# Designing a minibinder against PstB 3

The target was the bacterial phosphate import ATP-binding protein PstB 3.

Target sequence: MSIYDNIAFGPRTHGIRAKLKLDEIVENSLKAAAIWEETKDRLKKSALSLSGGQQQRLCIARALAVEPEVLLMDEPTSALDPISTSKIEDLVGELKMNYTIAIVTHNMQQAARISDKTAFFLLGDMIEYSTTDDIFSMPHDKRTEDYITGRFG

Starting binder: MDEREVALALLLVIYRRRGFEGRFLAATRPEDLEEVKEEMRELQESGELDRMSEEEIERRLEEAARHLGFTFSPRR

A model of the two together, with the target as the first chain:
């Protein structure tokens, strides 16, 4: 699937068919995900030609194209090198000014850097939900404390 | 049923099945997680989760990522 079609899929599914409108959405979404300059001359080429970090930003652009109220991300940096991870975190810092962002992650330092509220889930159950500062410095549940300190092993 | 809440519930189920012990949901603003908890409970009580393979769950998550404000990171 091309870069263009990756971004346009959601809007098309929601009924947007006019080429001019789709072109605008694709450009704005790629700009918002900080990958427009890297992709503007190759929109019809395969998204598989992009690096892992570029593909992650493309996934963010695709999600933004449907104009979500909340942007939900599943482990957005777990497969990335440190430089690409930093770029995604910088991008999240910019996006949070306009979106509610929720990230599912096992990376405690990342959660602490980017969020105001954090929920800890253990085996699918929500164990506790509090401010990010509290959950990492003063967790209320022993299971949370043990996980954060590495006592679960 | 809110598609985003279903996607989050399915994520948590797949992490449980893969033996991951803990996950953090980190939000930049307050998020109402009570609806997510209720969706999880309803899916478990219906028996629907017991009937879905990990492959089917991944397929649903990939489809959701194509048209929702959601990014999914499969292992591939």
């Amino acid at each position: 699937m091309s870069i263009y079609d990756n971004i346009a899929f959601g809007p098309r599914t929601h009924g947007i068919r006019a080429k001019l409108k789709l072109d605008e959405i694709v450009e704005n979404s790629l700009k918002a995900a900080a990958i427009w300059e890297e992709t503007k001359d190759r929109l019809k080429k395969s998204a598989l030609s992009l690096s892992g970090g570029q593909q992650q930003r493309l996934c963010i652009a695709r999600a933004l194209a449907v104009e979500p109220e909340v942007l939900l991300m599943d482990e957005p940096t777990s497969a990335l090198d440190p430089i690409s991870t930093s770029k995604i975190e910088d991008l999240v810092g910019e996006l949070k000014m306009n979106y509610t962002i929720a990230i599912v992650t096992h990376n405690m330092q990342q959660a602490a850097r980017i969020s105001d509220k954090t929920a800890f889930f253990l085996l699918g159950d929500m164990i506790e939900y509090s401010t990010t500062d509290d959950i990492f410095s003063m967790p209320h549940d022993k299971r949370t404390e043990d996980y954060i300190t590495g006592r679960f092993g | 049923m809110d598609e985003r809440e279903v996607a989050l519930a399915l994520l948590l189920v797949i992490y449980r099945r893969r033996g991951f012990e803990g996950r953090f949901l980190a939000a930049t603003r307050p998020e109402d997680l009570e609806e997510v908890k209720e969706e999880m409970r309803e899916l478990q009580e219906s028996g629907e989760l017991d009937r879905m393979s990990e492959e089917e769950i991944e397929r649903r998550l990939e489809e959701a990522a194509r048209h929702l404000g959601f990014t999914f990171s499969p292992r591939r």

All structures and binding outcomes here were computed predictions rather than measurements.

## The binder's first helix and two strands

Step 1 made the binder changes L11F, Y15D and L25A. L11 and Y15 had contacted target D74, while L25 lay against target A102 and F121. Predicted affinity fell sharply. No reliable complex emerged, so contacts could not explain the loss, and the starting design stayed.

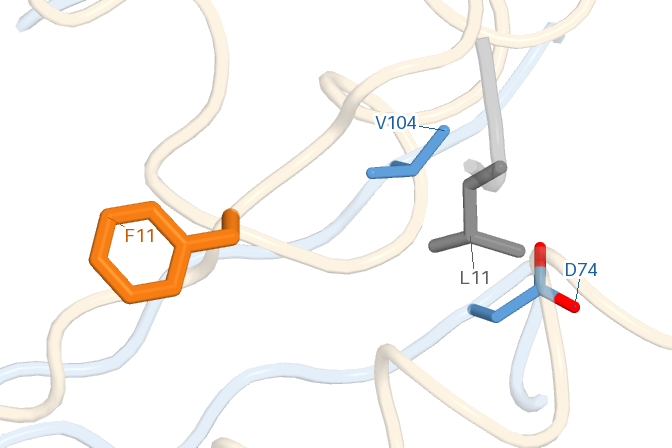
L11F overlaid on the earlier pose near target D74 and V104, with the old side chain gray, the new orange and target residues blue. Only one of the repeated predictions is pictured each time, with dashes for its possible hydrogen bonds; the text goes by what most predictions agree on, which may be fewer bonds.

Step 2 combined L11W, R23F and F70L. L11 had touched target D74, F70 had touched target L72, and R23 had bridged to target E75 while resting on V104 and H106. The variant ranked far lower, with no dependable placement. Removing arginine's charge may have contributed.

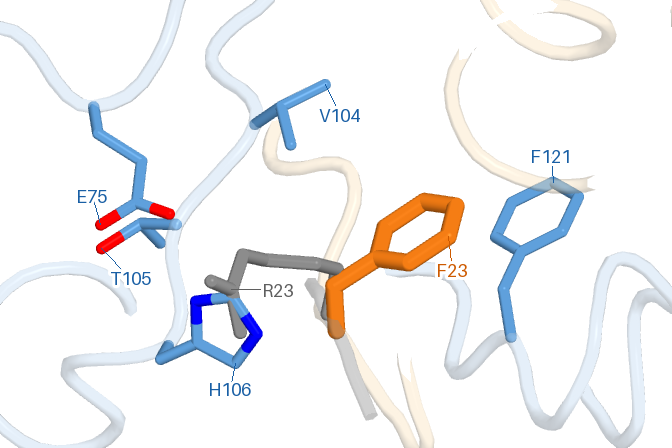
R23F beside target E75, V104 and H106.

Step 3 tried T71V in the second strand, where threonine touched target C59 and I60 and paired with the backbone of target L72 and D74. Predicted affinity rose greatly, and the change was carried forward. Valine kept those contacts and added target M73, while first-helix contacts shifted. Replacing a hydroxyl with a methyl probably suited this nonpolar patch without adding much bulk.

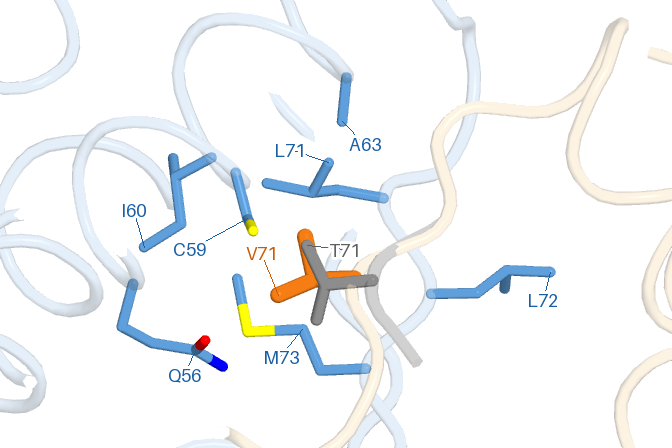
T71V among target C59, I60 and M73.

Step 4 introduced F24M, L33Y and F72L. First-strand F24 had nestled among target H106, M108, T118, F120, F136 and Y147. L33 had touched target V70 and T100, and F72's backbone had bonded to target Q56. This ranked far below the best design so far and gave no credible pose. Lost aromatic packing was one possible cause.

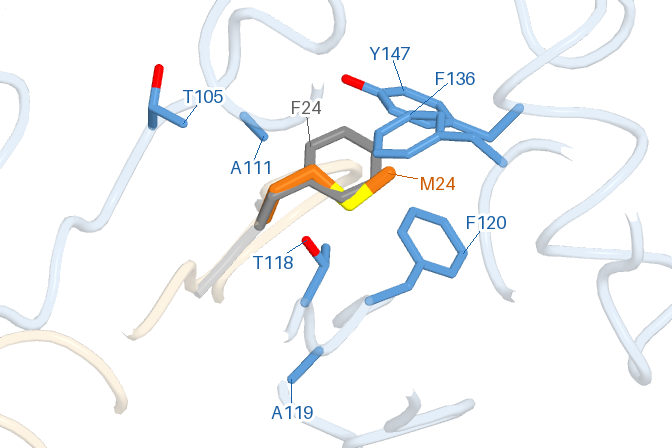
F24M near target F120, F136 and Y147.

Step 5 brought R23K, K37A and V71I. R23 had rested on target V104 and H106, K37 on target M126 and Y129, and V71 in its nonpolar patch. Predicted affinity dropped steeply. Lysine gained a salt bridge to target E75 but lost H106, alanine kept its partners, and isoleucine also reached target A63 and L71. The extra contacts may have reflected crowding, though no change was isolated.

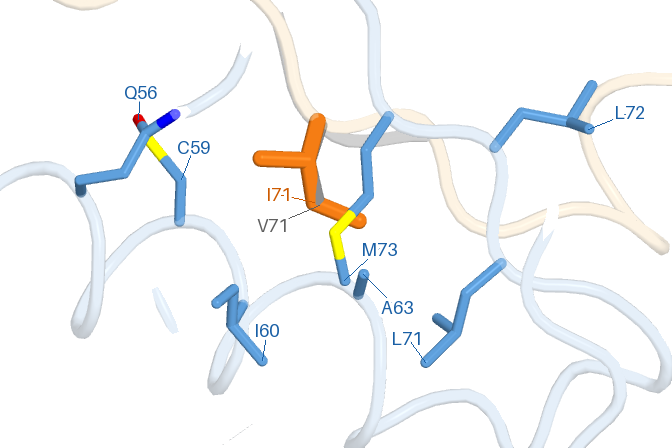
V71I among target I60, A63, L71 and M73.

Step 6 made F24Q, T28D and P30A. F24 had occupied its aromatic pocket, T28 had touched target K96 and hydrogen-bonded to I101, and P30 had met target D116 and K117. The design ranked much lower and could not be placed reliably. Burying polar glutamine was plausibly part of the cost.

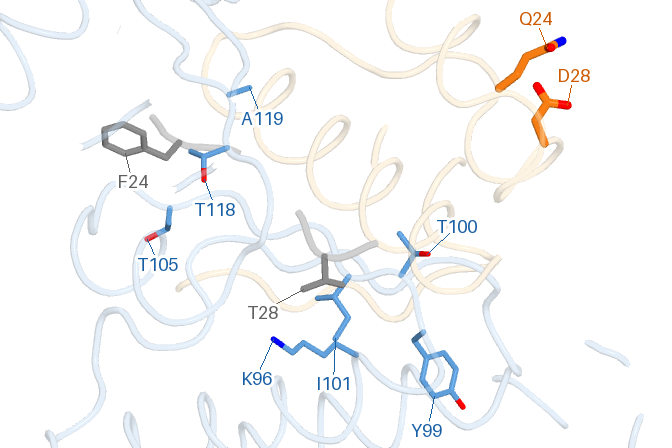
F24Q and T28D overlaid on the earlier pose near target K96, I101 and T118.

Step 7 tested R23Y alone, replacing the arginine against target V104 and H106. A large fall in predicted affinity followed. Tyrosine touched target V104 and F121 but not H106. A rigid, neutral ring probably substituted poorly for a flexible cation near target E75.

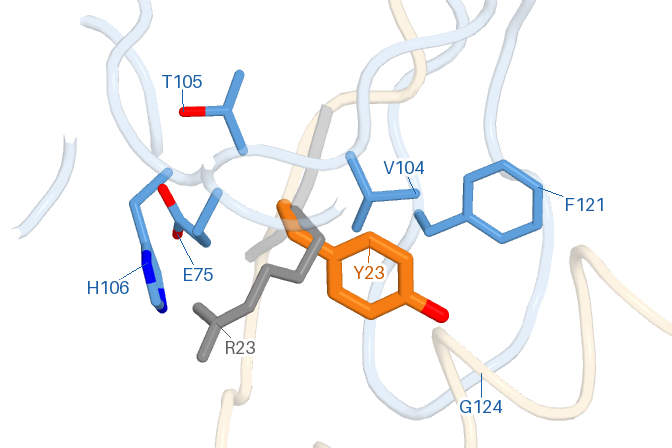
R23Y beside target E75, V104, H106 and F121.

Step 8 placed V71F where valine met target C59, I60 and M73. It ranked far lower, and no trustworthy complex was predicted. The ring was probably too large for the patch.

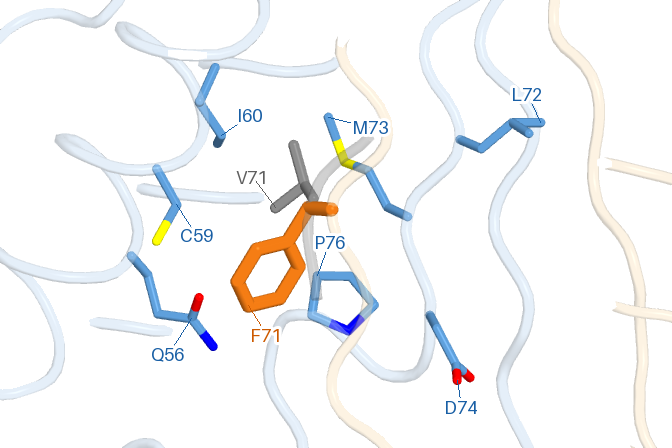
V71F near target C59, I60 and M73.

## Around target D74 and V104

Step 9 combined I14V, R16M and F70R. I14 had touched target V104 and F121, R16 had formed a salt bridge with target D74, and F70 had covered target L72. Predicted affinity fell heavily. Neither V14 nor M16 held a lasting contact, and R70 only grazed target A63 and L72. Lost packing and lost charge pairing may both have mattered.

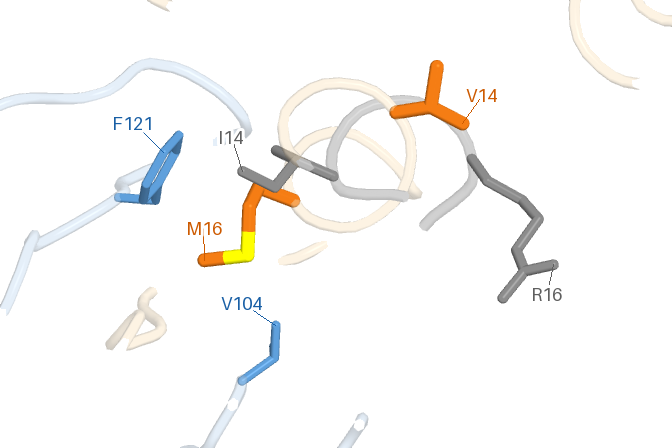
I14V and R16M near target V104 and F121, with the old binder overlaid on the new pose.

Step 10, R23A, shortened the side chain lying on target V104 and H106. The variant ranked far lower. Alanine retained only the backbone bond to target F121, suggesting that strand pairing could not make up for the missing side chain.

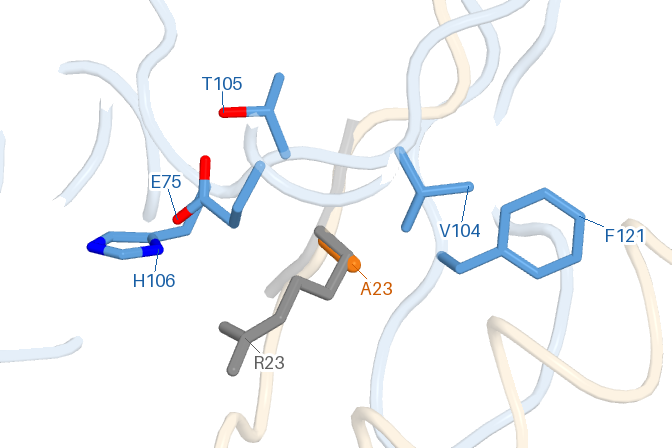
R23A beside target V104, H106 and F121.

Step 11 made V13D in the first helix, where valine touched target D74 and V104. Predicted affinity plunged, with no convincing pose. Aspartate probably both repelled target D74 and suited nonpolar V104 poorly.

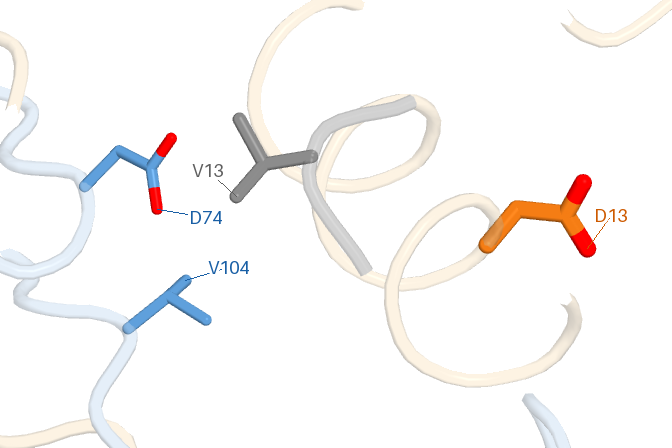
V13D overlaid on the earlier pose beside target D74 and V104.

## The binder's second helix, loops and neighboring positions

Step 12 introduced R17N, K37I and F72P. R17 had lacked a stable target partner, K37 had lain on target M126 and Y129, and F72's backbone had bonded to target Q56. The variant ranked higher and became the best design so far. N17 stayed free, I37 kept the same partners, and P72 added target C59. Binder E34 also gained a hydrogen bond to target Y129. Nonpolar packing or a stiffer loop might have helped, but the changes were not separated.

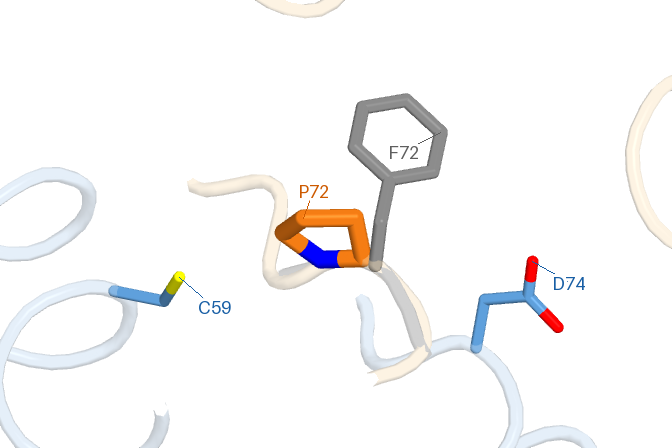
F72P near target C59 and D74.

Step 13 made L10I, E21L and A27L. L10 had touched target L72 and A102, E21 had skimmed target H106, L123 and Y147, and A27 had paired with the backbone of target D116 and K117. Predicted affinity rose, and all three were kept. L21 packed against target L122, L123, Y147 and F152 and bonded to L123's backbone. L27 added target A102 and Y129, while I10 retained only target L72. Together they probably covered more hydrophobic surface.

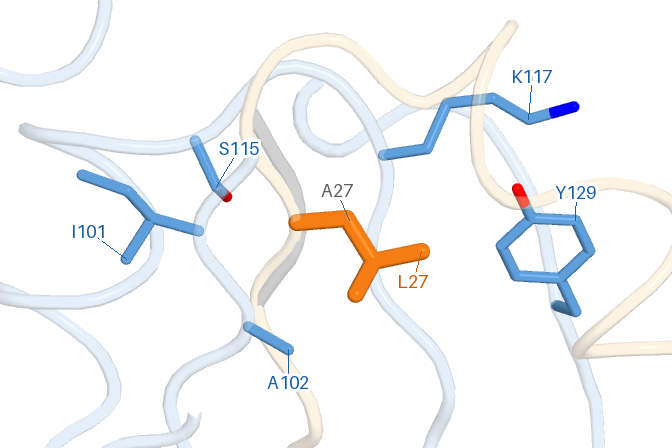
A27L near target A102, K117 and Y129.

Step 14 tried Y15E, L27M and Q44H. Y15 had brushed target G124 and D125, L27 had touched target A102 and Y129, and Q44 had bonded to the backbone of target G124 and M126. The design ranked much lower. M27 lost target Y129, H44 lost the bond to target M126, and E15 only grazed target G124. These losses may have compounded repulsion between E15 and target D125.

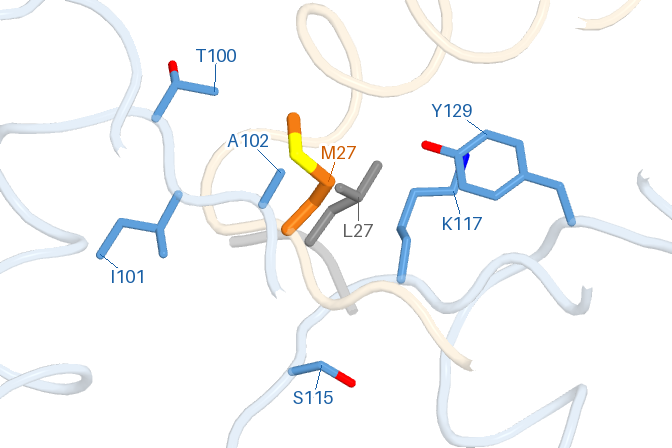
L27M near target A102 and Y129.

Step 15 combined L21P, P30A and R76Q. L21 had covered the patch around target Y147, P30 had touched target D116 and K117, and R76 had bonded to target S78. Predicted affinity was essentially unchanged, and the changes were not kept. P21 merely brushed target Y147, A30 kept target K117, and Q76 disengaged. New contacts from binder R29 to target T100 and D116 may have compensated, or L21's packing may have mattered little.

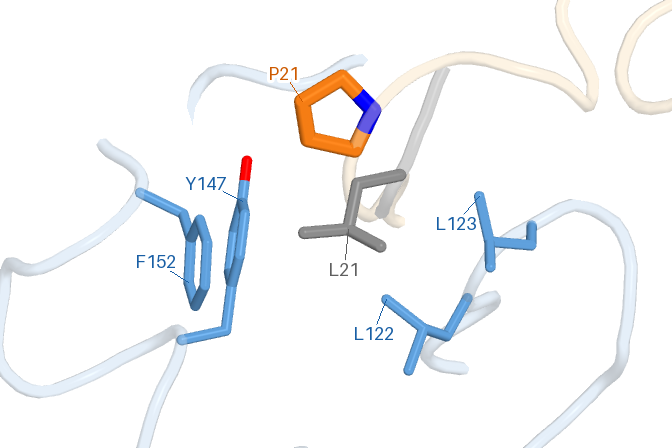
L21P beside target L122, L123, Y147 and F152.

Step 16 brought L27F, E34D and V71A. L27 had met target A102 and Y129, E34 had bridged to target K117 and bonded to Y129, and V71 had touched target I60 and M73. Predicted affinity fell a long way. F27 and A71 kept their partners, but D34 scarcely reached its own. The shorter acid was a plausible cause, though poorer fit at either other position could have contributed.

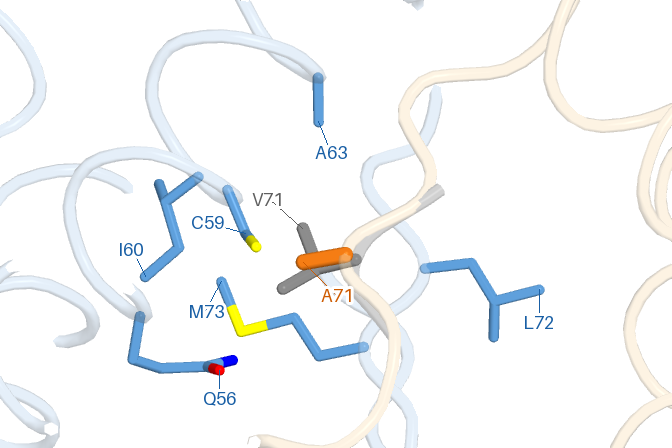
V71A among target C59, I60 and M73.

Step 17 tested Y15Q in the first helix, where tyrosine lightly touched target G124 and D125. It ranked lower. Glutamine only grazed target G124, which explained little. Binder R16 lost its salt bridge to target D74, and binder V6 and I14 lost some packing, so the helix may have shifted.

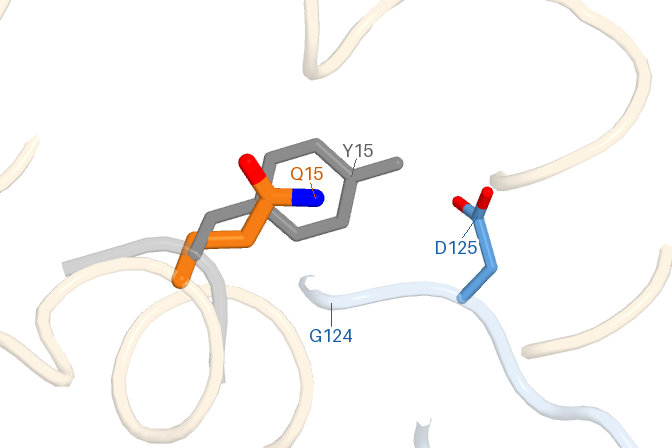
Y15Q near target G124 and D125.

## The whole interface

The best design overall came from step 13 and ranked far above the start, with a confidently predicted interface. It carried L10I, R17N, E21L, A27L, K37I, T71V and F72P.

Final binder: MDEREVALAILLVIYRNRGFLGRFLALTRPEDLEEVIEEMRELQESGELDRMSEEEIERRLEEAARHLGFVPSPRR

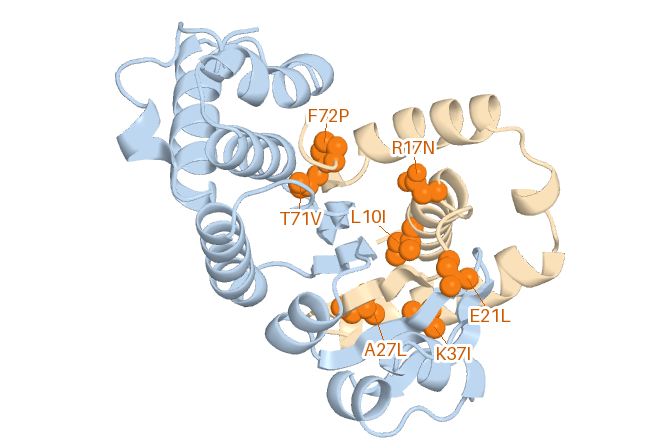
The final complex, with the target pale blue, the binder pale orange and changed side chains as orange spheres.

The predictions favored a binder whose strands, at positions 22–28 and 69–71, paired with the target's backbone and supplied well-fitted side chains. Single changes gave the clearest support to compact, nonpolar valine at 71, arginine at 23, which ultimately bridged to target D74 and E75, valine at 13 and tyrosine at 15. Combined changes gave less certain support to aromatic F24, nonpolar I14, L25, L27, I37 and F70, proline at 72, and the polar reach of R16, E34 and Q44.

The predictions disfavored a bulky ring or polar threonine at binder position 71, neutral replacements at 23, and an acid at 13 facing target D74. Fit appeared to matter more than simply adding contacts.